Designing a minibinder against a Pseudonocardia tape measure protein

The target was a tape measure protein from an unclassified Pseudonocardia, represented by a sequence that may be just one of its domains. The binding site was mostly helical, with hydrophobic side chains bordered by polar and charged ones.

Target sequence: MTLTGLYGSAQDAGDMMERLKRLSSNSPIEYQAYAKASQQLAYMGVKGQQAEDVLRNVGASITNAGGDSSAMERANDALLRMVNSGRVYASDLQQLS

Starting design, a 69-residue minibinder: SEEEIEKLVQKLALRYVGHVLGKEQKGEKVPFSLESLRAYFAGENVPDEILERAFEDAKELLEAIREPQ

All structures and outcomes here were computed rather than measured, so every statement about binding is a prediction from a modeled interface.

The starting design met the target through its first and third helices. Along the first, Gln10, Leu14 and Leu21 faced a surface that included target Leu41, Met44, Val58 and Met82. From the third, Leu61 and Ile65 rested against target Leu79 and Val58, while Glu60 formed a salt bridge with target Arg81. Each variant carried one new mutation and was compared with the parent, the best design up to that point.

The first mutation, p.Gln10Arg, was expected to hurt binding. In the binder's first helix, Gln10 had lain against target Met44 and Met82 and hydrogen-bonded to the Met82 backbone. With arginine, the complex could not be modeled reliably. A long, charged side chain was probably a poor match for these nonpolar surroundings, and the starting design remained the parent.

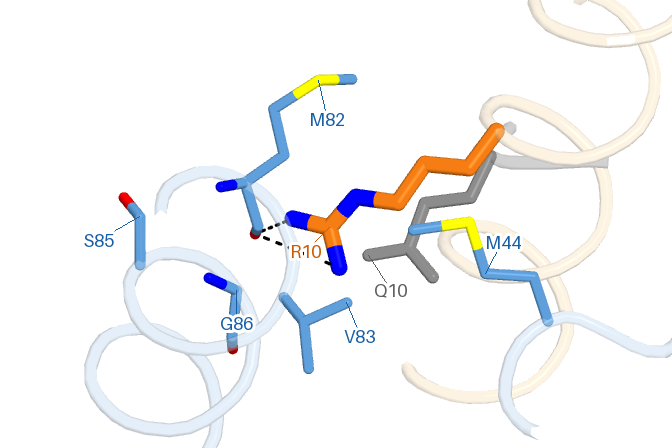
Binder p.Gln10Arg near target Met44, Met82 and Val83, with the old side chain in gray, the new one in orange and target residues in blue. Throughout, dashed lines are the polar contacts of just the one model drawn; some don't hold up in repeat predictions, and the text doesn't count them.

Near the binder's N-terminus, p.Glu3Gly was expected to make little difference. Glu3 had only grazed target Tyr43, and glycine made no lasting contact. There was apparently little to lose, and the parent was kept.

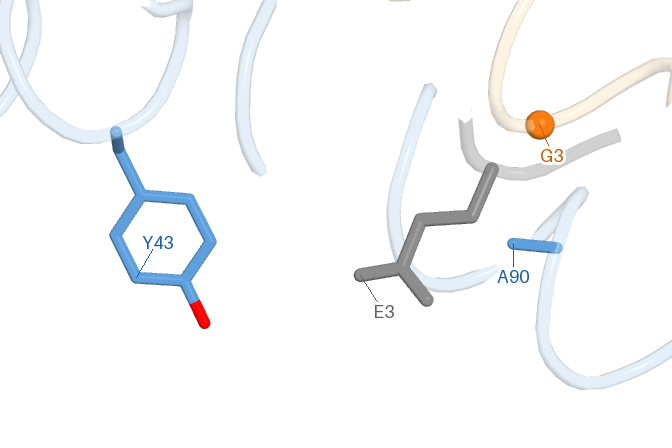
Binder p.Glu3Gly with target Tyr43 and Ala90.

Farther along the first helix, p.Leu21Phe was expected to hurt. Binder Leu21 had nestled against target Asn57, Val58 and Ser61, whereas the phenylalanine variant had no dependable placement. Both residues are hydrophobic, so the likely problem was fitting a larger, flat ring into a space that suited leucine. Leu21 stayed.

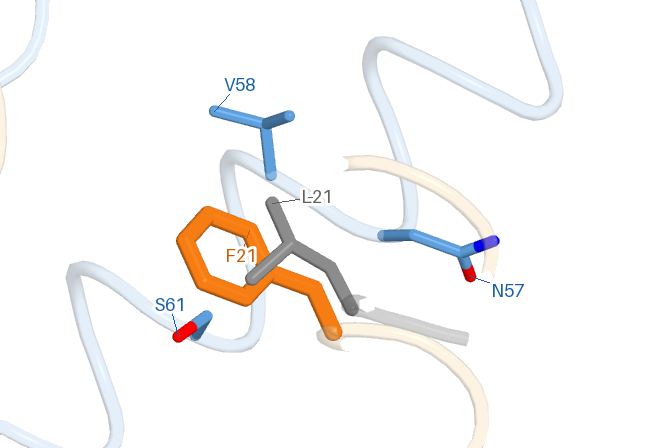
Binder p.Leu21Phe with target Asn57, Val58 and Ser61.

No real change was expected from p.Glu6Asp. Both acids at this first-helix position touched target Gly86, so shortening the side chain preserved the contact as well as the charge. The mutation was not carried forward.

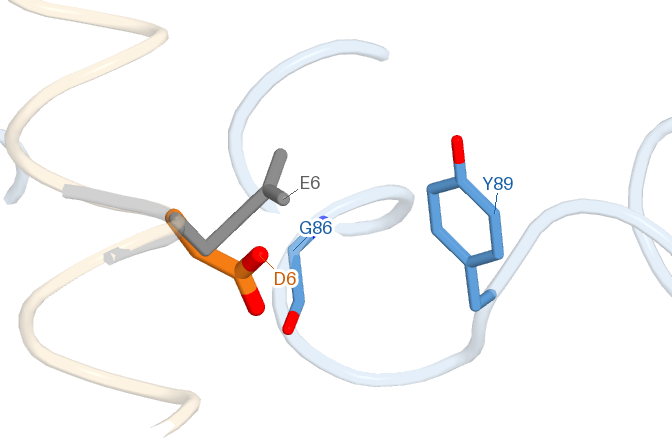
Binder p.Glu6Asp with target Gly86 and Tyr89.

The variant carrying p.Leu14Gln was expected to bind more weakly. Leu14, midway along the binder's first helix, had sat against target Leu41 and Met44, and without it the binding arrangement became uncertain. Burying an amide among such side chains costs it its hydrogen bonds to water, which may explain the result. The leucine was retained.

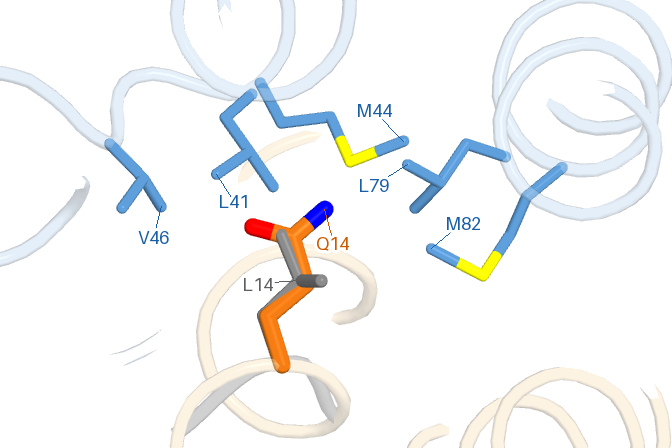
Binder p.Leu14Gln, overlaid on the parent's pose, with target Leu41, Met44, Val46, Leu79 and Met82.

With p.Gly22Ser, predicted binding held level. Glycine and serine at this spot in the first helix both just brushed target Asn57. The added hydroxyl gained no evident partner, and the parent stood.

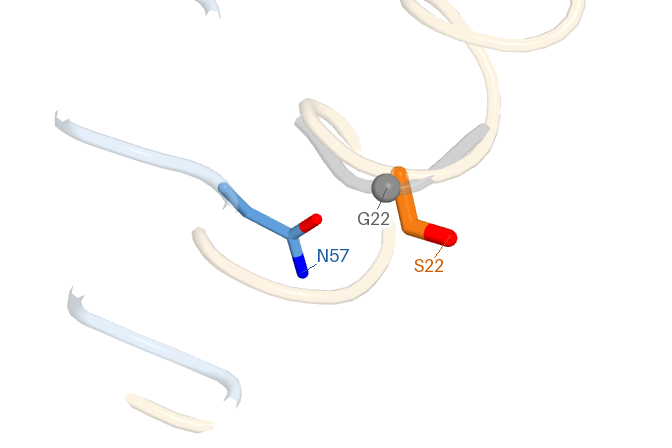
Binder p.Gly22Ser beside target Asn57.

One helical turn earlier, p.Gly18Tyr was expected to hurt. Binder Gly18 had hydrogen-bonded through its backbone to target Asn57, so the chains came close here. The tyrosine variant could not be positioned with confidence, perhaps because the ring needed more room than that approach allowed. It was set aside.

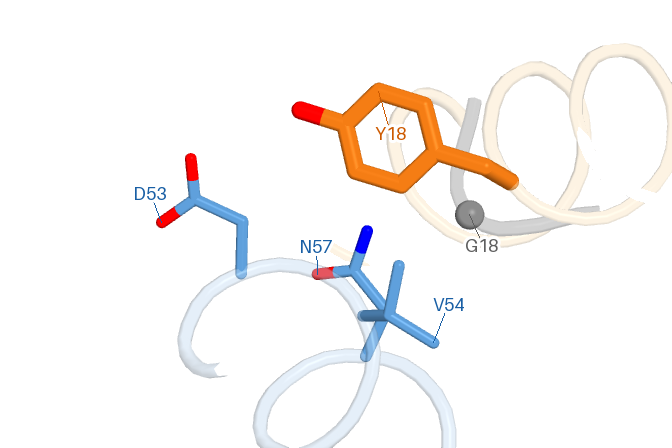
Binder p.Gly18Tyr with target Asp53, Val54 and Asn57.

The mutation p.Gly22Ala was expected neither to help nor to hurt. Alanine, like glycine, only skimmed target Asn57, although binder Leu14 picked up a contact with target Val46. The position seemed indifferent among these small residues, and the parent was unchanged.

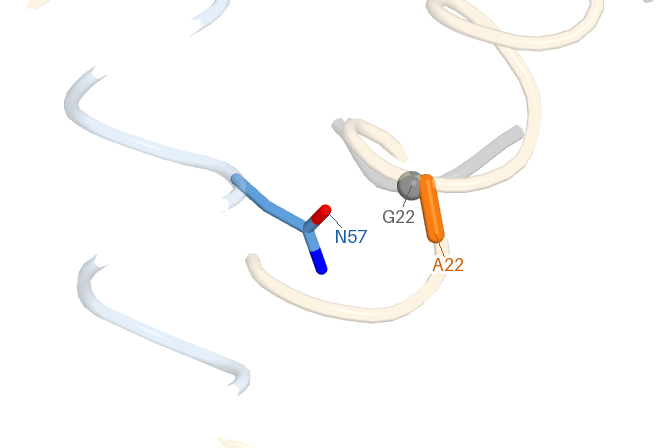
Binder p.Gly22Ala beside target Asn57.

Next came p.Gly18Asn, which was expected to help greatly. Where binder Gly18 had offered only a backbone hydrogen bond, asparagine lay against target Val54 and hydrogen-bonded to target Asn57. A compact amide could plausibly fill the gap and satisfy its polar neighbor without the bulk of tyrosine. This variant became the parent.

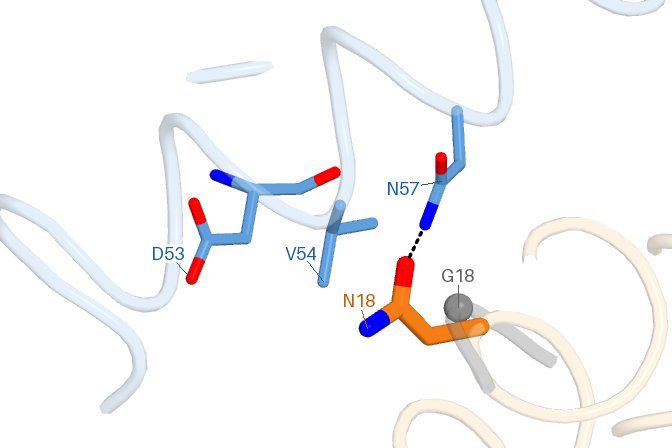
Binder p.Gly18Asn with target Asp53, Val54 and Asn57.

At the same position, p.Asn18Leu was expected to hurt severely. In place of the binder asparagine's contacts with target Val54 and Asn57, there was no trustworthy model of the complex. Leucine is roughly similar in shape, but its side chain cannot hydrogen-bond, suggesting that polarity mattered here as well as size. Asn18 stayed.

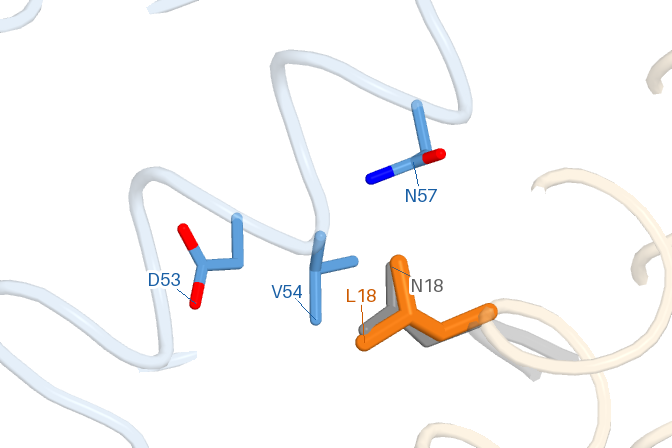
Binder p.Asn18Leu with target Asp53, Val54 and Asn57.

In the binder's third helix, p.Ala64Gln was expected to be neutral. Alanine and glutamine both leaned against target Arg74, and the longer side chain found no additional partner. The parent was kept.

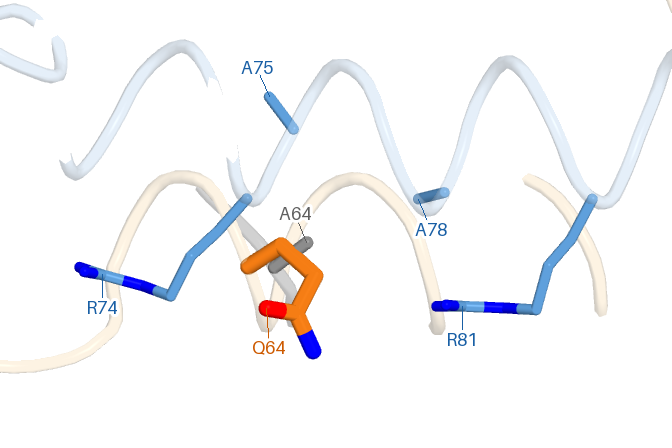
Binder p.Ala64Gln with target Arg74, Ala75, Ala78 and Arg81.

Toward the end of the first helix, p.Gln25Asn was expected to help. In the parent, binder Gln25 touched target Ala60 and hydrogen-bonded to target Asn64. Asparagine kept both interactions and added a hydrogen bond to the backbone of target Asn57. Being one methylene shorter probably placed the amide better and left less flexibility to lose on binding. The mutation joined Asn18 in the new parent.

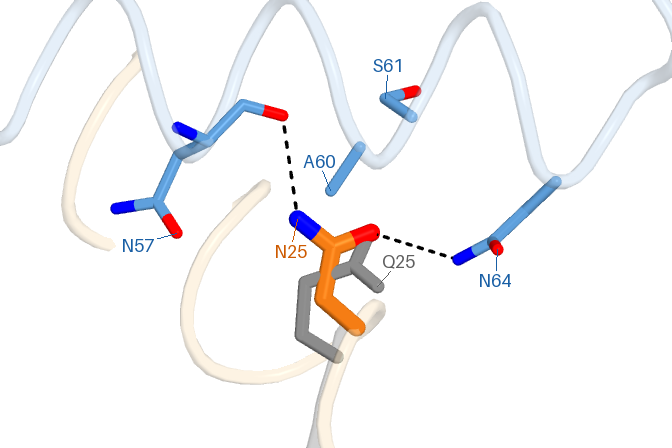
Binder p.Gln25Asn with target Asn57, Ala60, Ser61 and Asn64.

Back at binder position 10, p.Gln10Phe was expected to help. Phenylalanine gave up glutamine's hydrogen bond to the target Met82 backbone but kept contact with Met44 and Met82, and also reached target Leu41, Val46, Leu79 and Val83. Elsewhere, binder Lys7 met target Met44, binder Leu14 met target Val54, and binder Asn25 gained a further hydrogen bond to target Asn57. Filling this hydrophobic pocket apparently outweighed the lost bond, a reading consistent with the arginine result. This variant took over as parent.

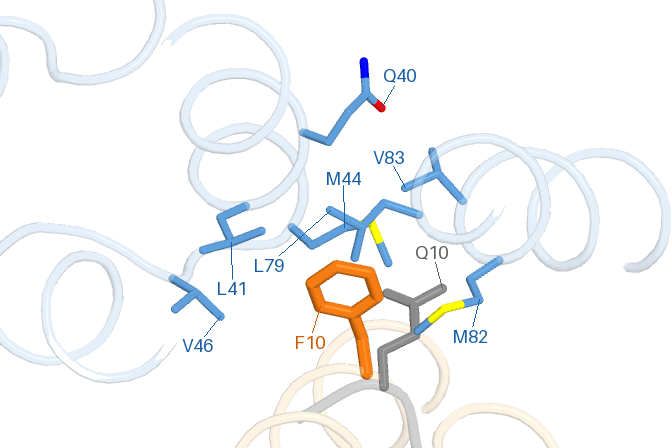
Binder p.Gln10Phe with target Leu41, Met44, Val46, Leu79, Met82 and Val83.

In the third helix, p.Asp57Phe was expected to leave binding much as it was. The binder's new ring touched target Met82, as the aspartate had. Binder Glu2 gained a contact with target Ala90, while binder Glu60 no longer rested against target Arg81. The extra hydrophobic surface reached no new partner, and Asp57 was retained.

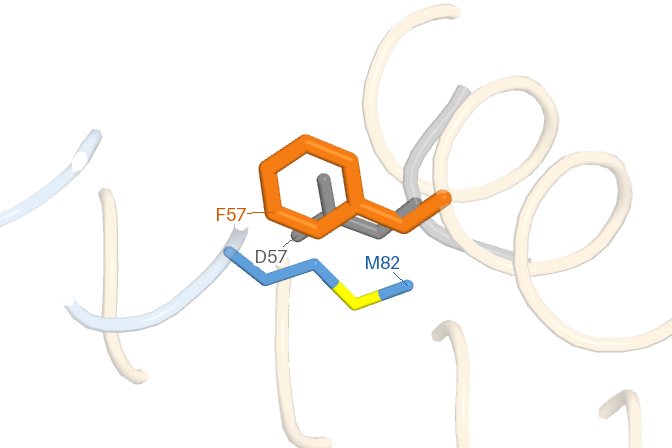
Binder p.Asp57Phe beside target Met82.

Exchanging one hydrophobic residue for another, p.Phe10Met was expected to hurt. Methionine still touched target Met44, Met82 and Val83 but lost Leu41, Val46 and Leu79. Nearby contacts shifted too: binder Lys7 moved from target Met44 to Tyr43, binder Leu14 traded target Val46 for Met44, and binder Lys11 lost target Gly45. The slimmer, flexible chain seemed unable to fill the pocket as the ring had, so Phe10 stayed.

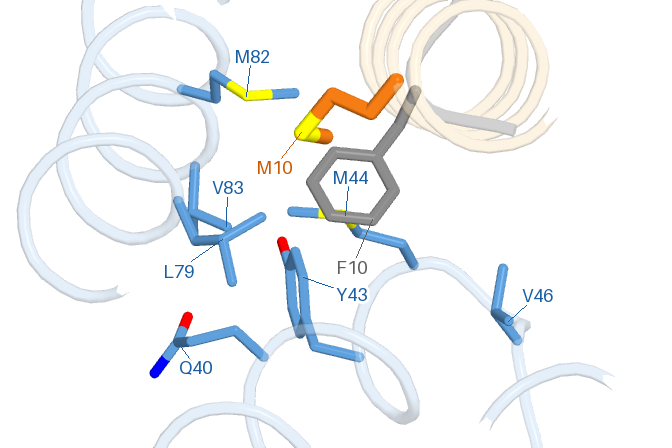
Binder p.Phe10Met with target Met44, Val46, Leu79, Met82 and Val83.

At the start of the first helix, p.Glu2Tyr was expected to help. Binder Glu2 had made only glancing contact with target Tyr89. Tyrosine lay against target Leu93 and Gln94 and hydrogen-bonded to target Ser97. Binder Ile5 also came against target Tyr89 and Leu93, and binder Glu6 against target Arg87. A ring tipped with a hydroxyl probably suited this mixed nonpolar and polar surface, extending the interface toward the target's C-terminal end. The mutation was kept.

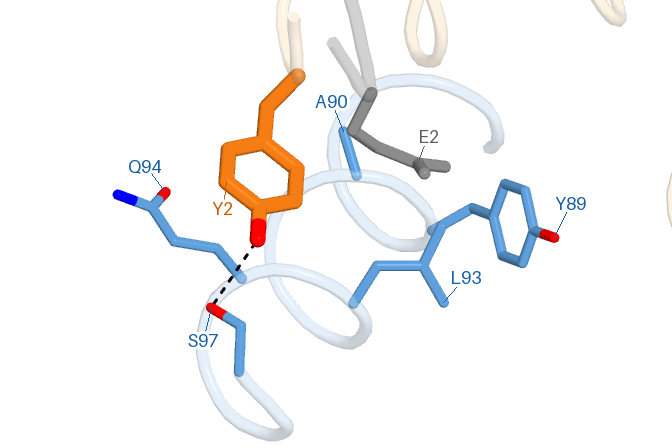
Binder p.Glu2Tyr with target Tyr89, Leu93, Gln94 and Ser97.

That variant was the best of the run. It combined p.Glu2Tyr, p.Gln10Phe, p.Gly18Asn and p.Gln25Asn, all in the first helix, and was expected to bind far better than the starting design, with a confidently modeled interface.

Final design: SYEEIEKLVFKLALRYVNHVLGKENKGEKVPFSLESLRAYFAGENVPDEILERAFEDAKELLEAIREPQ

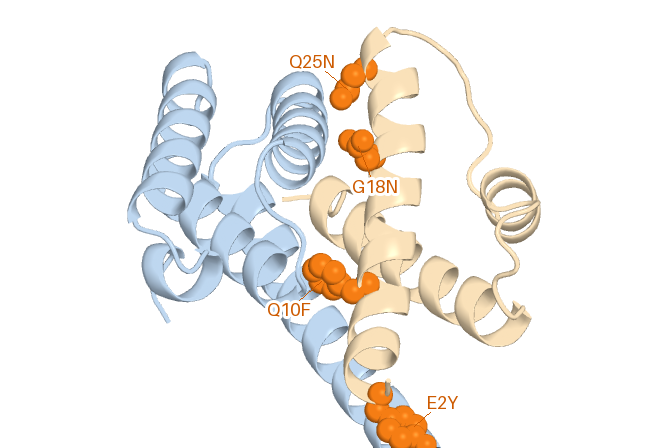
The final complex, with the target in pale blue, the binder in pale orange and side chains that differ from the start as orange spheres.

For this target, the predictions favored a first helix that changed character along its length. At binder position 2, they favored tyrosine, reaching target Leu93, Gln94 and Ser97. In the middle, they favored phenylalanine at 10 and leucine at 14, against the hydrophobic patch around target Leu41, Met44 and Val46. Farther on, they favored short amides at 18 and 25, both hydrogen-bonding to target Asn57, with leucine between them at 21. The binder's third helix added hydrophobic contacts through Leu61 and Ile65, while its Glu60 and the following loop's Glu67 formed salt bridges with target Arg81 and Arg74, though none of these was tested by mutation.

The predictions disfavored arginine or methionine in place of the pocket-filling ring at binder position 10, glutamine at 14, tyrosine or leucine at 18, and phenylalanine at 21. The changes tried at binder positions 3, 6, 22, 57 and 64 mattered little. Added bulk was favored only where the side chain's shape and polarity appeared to match the surface it reached.